# A helical minibinder for an almond TF-B3 domain

The surface the binder covers is a patch of strands and loops on a TF-B3 domain-containing protein from Prunus dulcis, the almond. It mixes aromatic and aliphatic side chains with charged ones.

Target sequence: MVMIEKVLTNTDVTQRLGVTREMLNILPPHNREHDVPVRVLDDTGMVYEFNLSVRVEGALKPVFQFQEWRAFVNRRNIKAGDIIYFWEEASVAHRTEYRIALLRTFV

Starting binder, 85 residues: NRREQEAAEREVLERMSAPISAVIDELAAAKDPKERTKLLHKIGRMIAEQFRVATNAVTTPAGRQLGSELLSELHARTDRAQLAN

Backbone model:
Amino acid sequence: MVMIEKVLTNTDVTQRLGVTREMLNILPPHNREHDVPVRVLDDTGMVYEFNLSVRVEGALKPVFQFQEWRAFVNRRNIKAGDIIYFWEEASVAHRTEYRIALLRTFV
Amino acid sequence: NRREQEAAEREVLERMSAPISAVIDELAAAKDPKERTKLLHKIGRMIAEQFRVATNAVTTPAGRQLGSELLSELHARTDRAQLAN
Repeated sequence: MVMIEKVLTNTDVTQRLGVTREMLNILPPHNREHDVPVRVLDDTGMVYEFNLSVRVEGALKPVFQFQEWRAFVNRRNIKAGDIIYFWEEASVAHRTEYRIALLRTFV
Repeated sequence: NRREQEAAEREVLERMSAPISAVIDELAAAKDPKERTKLLHKIGRMIAEQFRVATNAVTTPAGRQLGSELLSELHARTDRAQLAN
């Protein structure tokens, strides 16, 4: 089983989620011309639709745009240092292809 | 048989929770910050795996409710263990 772990940075919490190489390997192909929707079921049963896009600045690295990502950050009160776990797993009932789980850290 | 299926689902969920509980107890007792960080990351991976198994292997309403309750309890215990020491 491939469950991808990321420790969230301040930038991940305030500006966008940087997509790691491991995450990119399981995500739909990104596209410079159009955002790619990524439907995710979280560990509380909530569904999110994040937008996978390529940042133009510097290296062309894929991100989840903040507009949709911030809903998850705000609802879960996520802080820098918190940990997400991301994997591919479909749910027909929720119409999602991915899962995300959160672990809060206090240190 | 629904009763048998519910019992099997309970057994799987409870069996997975025991090792996680043990690592949470280790975190609560650990004082070294590096060891506490290592234990916390281990707990996080184990809880996420239990969530994955619960969503994949458990189909009865009773099993899903138990899975949700166990996950909530593990997170609450982890929060308390982090605030210890």

Every structure and outcome here is computed, not measured. The binder lays helix 2 across the target's Met3, Tyr85 and Trp87, while helix 3 meets the target's Phe106. Each variant is built on, and compared with, the best design so far, called the working design. Mutations come in pairs, so explanations are inferences.

## p.Phe51Tyr and p.Ser72Asp

True or false: these mutations strengthen binding. True, binding is predicted to improve, and this variant becomes the working design.

On helix 2, Phe51 lies against the target's Asp42, Asp43 and Trp87. Tyrosine's added hydroxyl suits these polar surroundings, and the residue now hydrogen-bonds to the target's Arg99 and Asp42 backbone. That probably explains the gain, since position 72, on helix 3, makes no lasting contact before or after.

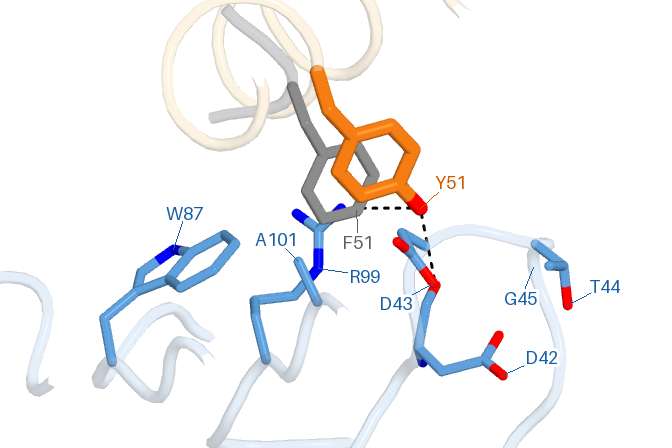
Close-up of p.Phe51Tyr with Asp42, Asp43, Trp87 and Arg99, showing the old side chain in gray, the new in orange and target residues in blue. Here and below, any dashes link polar atoms that lie close in one sampled model; the text follows the consensus of the predictions, so the two can differ.

## p.Thr55Ile and p.Asn56Asp

How does a variant with these helix 2 mutations compare with the working design? Its predicted binding is worse.

Isoleucine cannot make Thr55's hydrogen bond to the target's Arg99. Asp56 forms a salt bridge with that arginine, but replaces a hydrogen bond to the target's Glu89 with like charges close together. These costs seem to outweigh even a new salt bridge from the binder's Arg52 to Glu89.

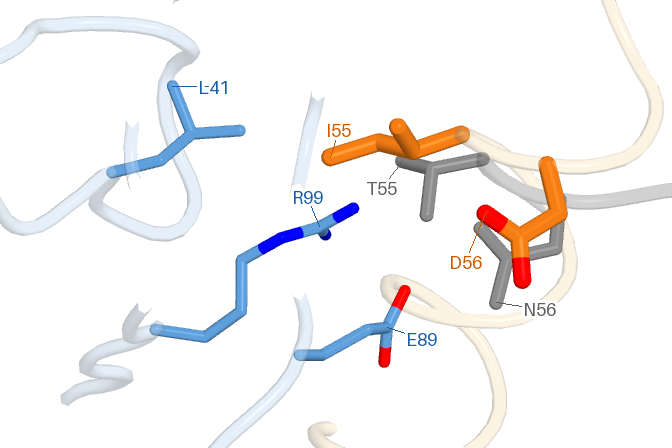
p.Thr55Ile and p.Asn56Asp beside the target's Leu41, Glu89 and Arg99.

## p.Leu40Phe and p.Asn56His

Would these mutations make the binder hold on more firmly? No, far less firmly, the prediction says.

On helix 2, Leu40 ordinarily rests against the target's Leu103 and Thr105, and Asn56 bonds to its Glu89. The rings may fit poorly, but the variant cannot be placed reliably, so its contacts offer no explanation.

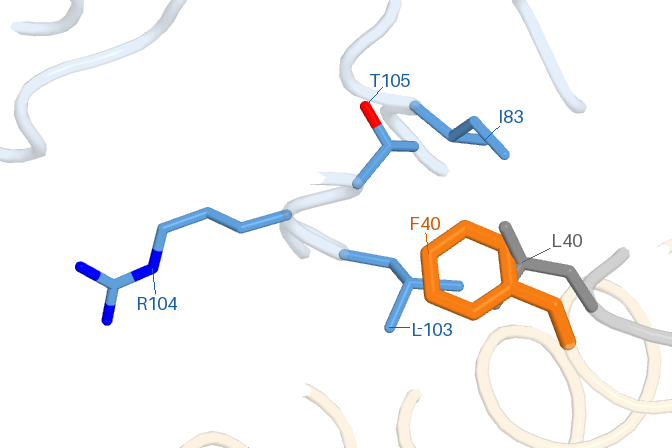
p.Leu40Phe near the target's Ile83, Leu103 and Thr105.

## p.Gly44Val and p.Arg45Phe

Is this pair harmful or helpful? Very harmful to predicted binding, apparently.

Gly44, on helix 2, grazes the target's Tyr85 and Leu103, where valine may lack room. Phenylalanine cannot reproduce Arg45's salt bridge to the target's Glu5. With the variant's position uncertain, both explanations remain guesses.

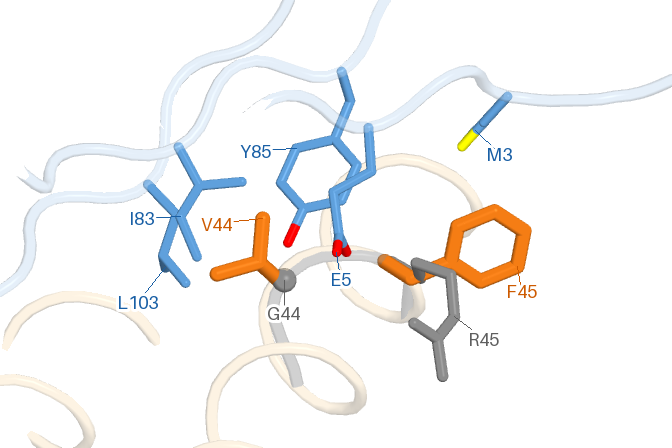
p.Gly44Val and p.Arg45Phe, laid onto the earlier design's pose, with the target's Glu5, Tyr85 and Leu103.

## p.Tyr51Phe and p.Asp79Arg

True or false: this combination tightens binding. False; modelled binding becomes much weaker.

Restoring phenylalanine removes position 51's hydrogen bonds. On helix 3, Arg79 still touches the target's Phe106 but brings positive charge near its Arg104. The binder's Gln82 also trades its backbone bonds to those two residues for one to the target's Thr105. Either mutation could be responsible.

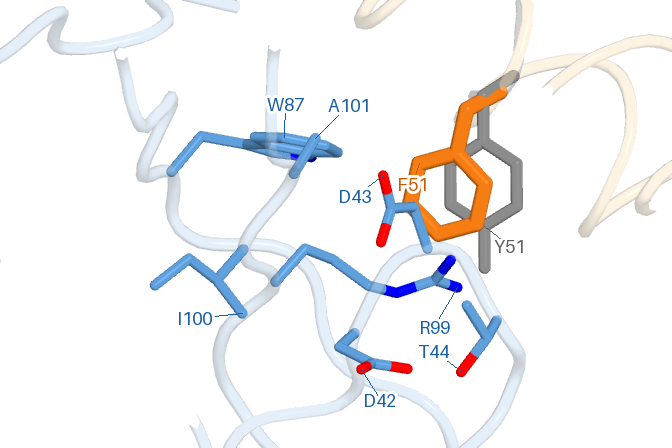
p.Tyr51Phe among the target's Asp42, Asp43, Trp87 and Arg99.

## p.His41Met and p.Asp79Leu

With these mutations, where does the binder stand against the working design? It is predicted to bind far worse.

Met41, on helix 2, keeps histidine's contact with the target's Glu5 and Ile83, but the hydrogen bonds to Glu5 and the target's Tyr85 disappear. Leu79 touches the target's Arg104 as well as Phe106. Nonpolar contact seems a poor substitute for the polar groups removed.

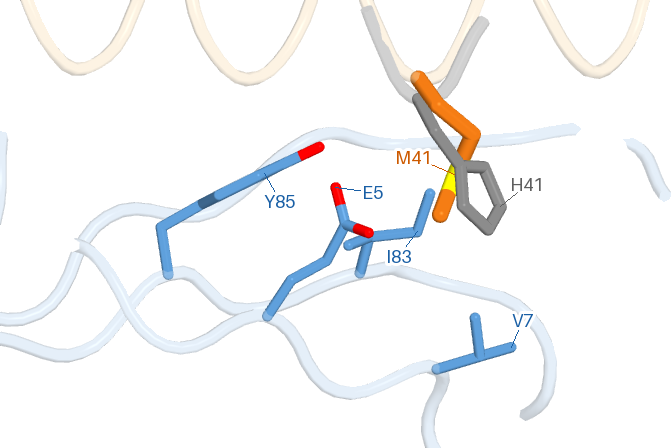
p.His41Met beside the target's Glu5, Ile83 and Tyr85.

## p.His75Glu and p.Asp79Glu

Would these helix 3 glutamates give a firmer hold? No, the computed hold is much looser.

His75 only brushes the target's Leu102 and Leu103, whereas Glu75 comes near its Asp43, probably repelling it. Glu79 keeps aspartate's contact with the target's Phe106, while the binder's Tyr51 stops resting against the target's Asp42.

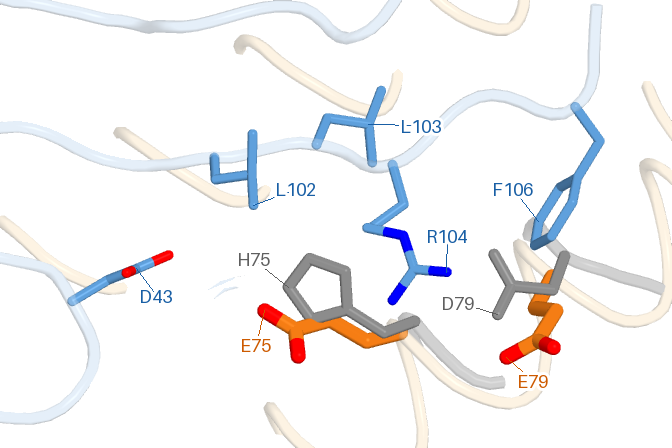
p.His75Glu and p.Asp79Glu with the target's Asp43, Leu103 and Phe106.

## p.Ala48Tyr and p.Tyr51Asn

Do these helix 2 mutations help or harm? They appear to harm predicted binding severely.

Ala48 sits against the target's Met3 and Tyr85. Tyrosine also reaches its Trp87 and Ala101, and hydrogen-bonds to its Asp43 and Leu102 backbone. But the short Asn51 hardly reaches the target, and the binder's Thr55 and Asn56 lose their hydrogen bonds. Gains at one position can evidently come with losses along the helix.

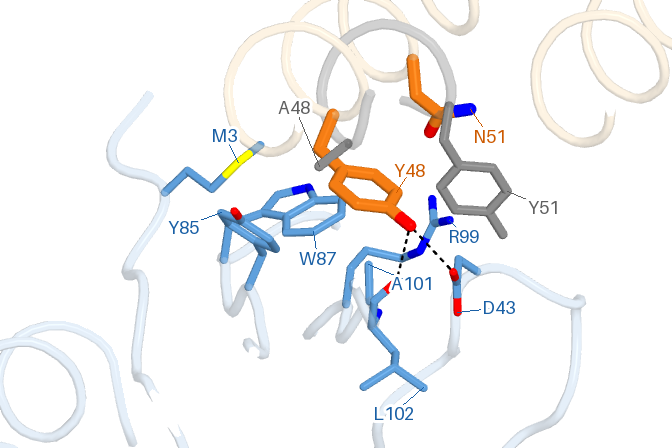
p.Ala48Tyr and p.Tyr51Asn with the target's Met3, Asp43, Tyr85, Trp87 and Arg99.

## p.Leu40Tyr and p.His41Asn

True or false: these neighboring mutations improve binding. False; it is expected to weaken greatly.

Tyrosine may be too bulky for Leu40's place on the target's Leu103 and Thr105, and asparagine too short for His41's bond to its Glu5. No trustworthy arrangement of the complex emerges to test either idea.

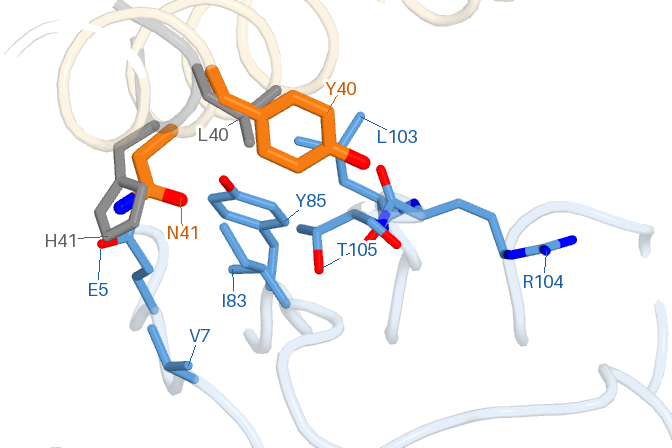
p.Leu40Tyr and p.His41Asn, laid onto the earlier design's pose, with the target's Glu5, Ile83, Leu103 and Thr105.

## p.Arg45Met and p.Tyr51Gln

How does this variant measure up to the working design? Its modelled binding is weaker.

Met45 lies against the target's Met3 and Tyr85 but has no charge to pair with its Glu5. Gln51 retains only the contact with the target's Asp43, and the binder's Asn56 loses its bond to the target's Glu89. The missing polar links probably explain the decline.

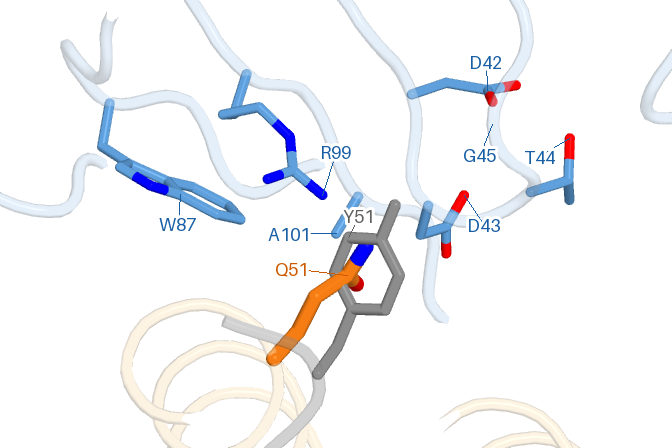
p.Tyr51Gln near the target's Asp42, Asp43 and Arg99.

## p.Ala48Ser and p.Glu49Asp

Would the binder grip more firmly with these helix 2 mutations? No, far less firmly, by prediction.

Serine brings a hydroxyl to a largely nonpolar spot by the target's Met3 and Tyr85. Aspartate shortens Glu49, which only skims the target's Met1 and Met3. Both new residues also favor helices less, though the modelled complex is too uncertain to reveal a cause.

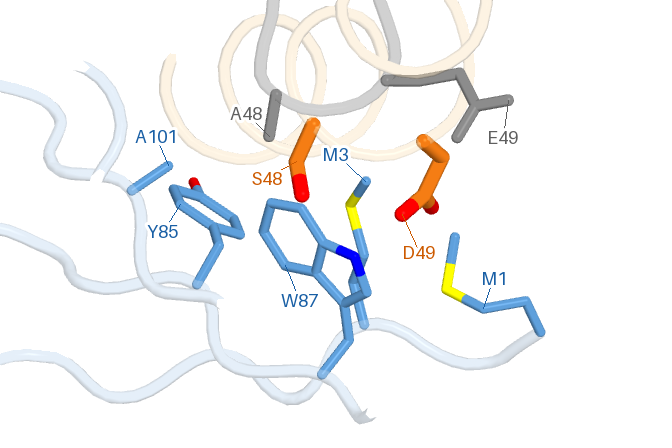
p.Ala48Ser and p.Glu49Asp, laid onto the earlier design's pose, with the target's Met1, Met3 and Tyr85.

## p.Leu40Val and p.Thr78Ile

Are these mutations harmful or helpful? Strongly harmful, in the computed comparison.

The shorter Val40 scarcely reaches the target's Leu103 and Thr105, which leucine covers. On helix 3, Ile78 meets Leu103 more fully than threonine does, but apparently cannot compensate.

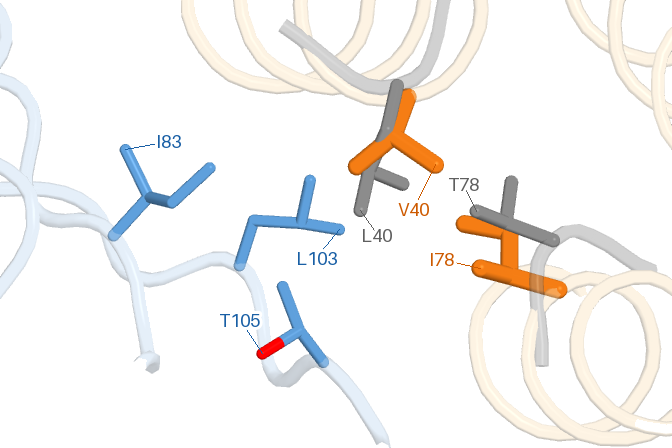
p.Leu40Val and p.Thr78Ile with the target's Ile83, Leu103 and Thr105.

## p.Ala48Val and p.Asn85Gln

True or false: this pair makes binding stronger. True, predicted binding improves, and the variant takes over as the working design.

Val48 keeps alanine's contacts with the target's Met3 and Tyr85 and adds its Trp87, plausibly filling a hydrophobic gap. The binder's position 85, in its terminal loop, has no stable contact either way. The binder's Arg52 gains a salt bridge to the target's Glu89, although Thr55 loses its bond to the target's Arg99 and Tyr51 rests less on the target's Asp42.

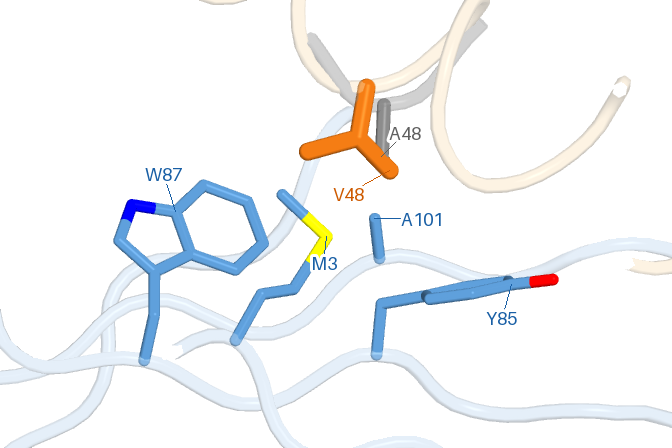
p.Ala48Val among the target's Met3, Tyr85, Trp87 and Ala101.

## p.His41Arg and p.Thr78Met

After these mutations, how does the binder compare with the working design? It is computed to bind less well.

Arg41 forms a salt bridge with the target's Glu5 but gives up histidine's contact with its Ile83, so fit may matter more here than charge. Met78, like threonine, just grazes the target's Leu103, and the binder's Gln82 loses its bond to the target's Phe106 backbone.

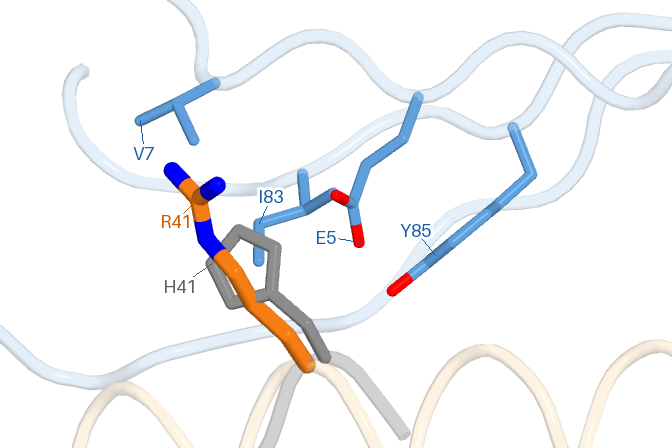
p.His41Arg beside the target's Glu5 and Ile83.

## p.Arg45Asn and p.Thr55Tyr

Would this helix 2 pair secure a tighter hold? No, the expected hold is far weaker.

Short, neutral Asn45 loses the salt bridge to the target's Glu5, the likelier cause. Thr55 now only brushes the target's Arg99, and tyrosine finds no lasting partner.

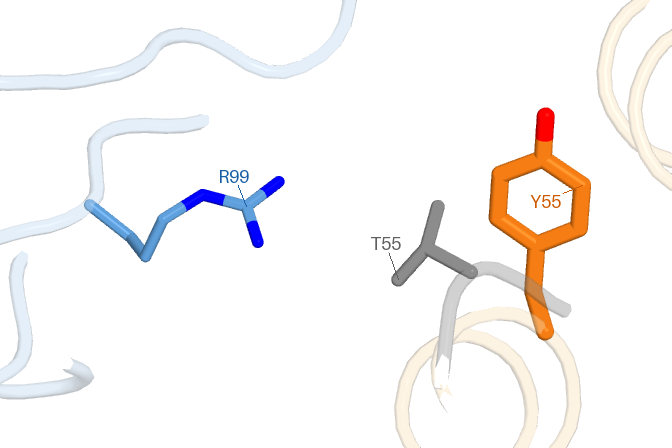
p.Thr55Tyr with the target's Arg99.

## p.Arg52Lys and p.Asp79Glu

Do these charge-preserving mutations harm or help? They seem to do great harm to predicted binding.

Lys52, on helix 2, still touches the target's Trp87 but loses arginine's contact with its Met1 and salt bridge with its Glu89. Glu79 again keeps contact with the target's Phe106, so the visible losses point to position 52, without clearing position 79.

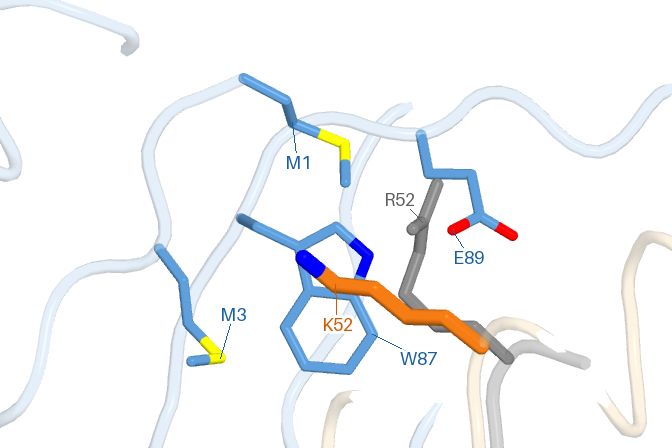
p.Arg52Lys with the target's Met1, Trp87 and Glu89.

## What the target wants

The best design carries p.Ala48Val, p.Phe51Tyr, p.Ser72Asp and p.Asn85Gln. It is predicted to bind far better than the starting binder, with a confidently modelled interface.

Final sequence: NRREQEAAEREVLERMSAPISAVIDELAAAKDPKERTKLLHKIGRMIVEQYRVATNAVTTPAGRQLGSELLDELHARTDRAQLAQ

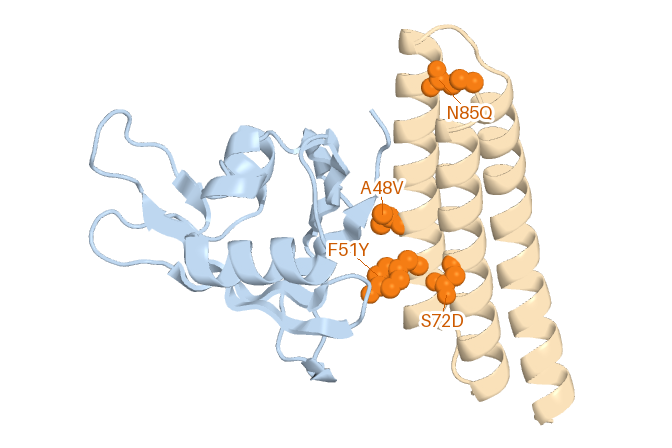
The final complex, with the target pale blue, the binder pale orange and side chains that differ from the start as orange spheres.

On helix 2, the predictions favor a compact hydrophobic valine at 48, against the target's Met3, Tyr85 and Trp87, and a hydrogen-bonding tyrosine at 51, facing its Asp42 and Arg99. They favor leucine at 40 for the target's Leu103 and Thr105, His41 and Arg45 for its Glu5, and Arg52 and Asn56 for its Glu89. On helix 3, Asp79, Gln82 and Leu83 surround the target's Phe106, with Gln82 bonding to the target's backbone.

The predictions disfavor like charges near the target's Asp43, Glu89 or Arg104, resizing the binder's Leu40, neutralizing its Arg45 and replacing its Tyr51 or Asp79. Because no mutation is tested alone, each preference remains provisional.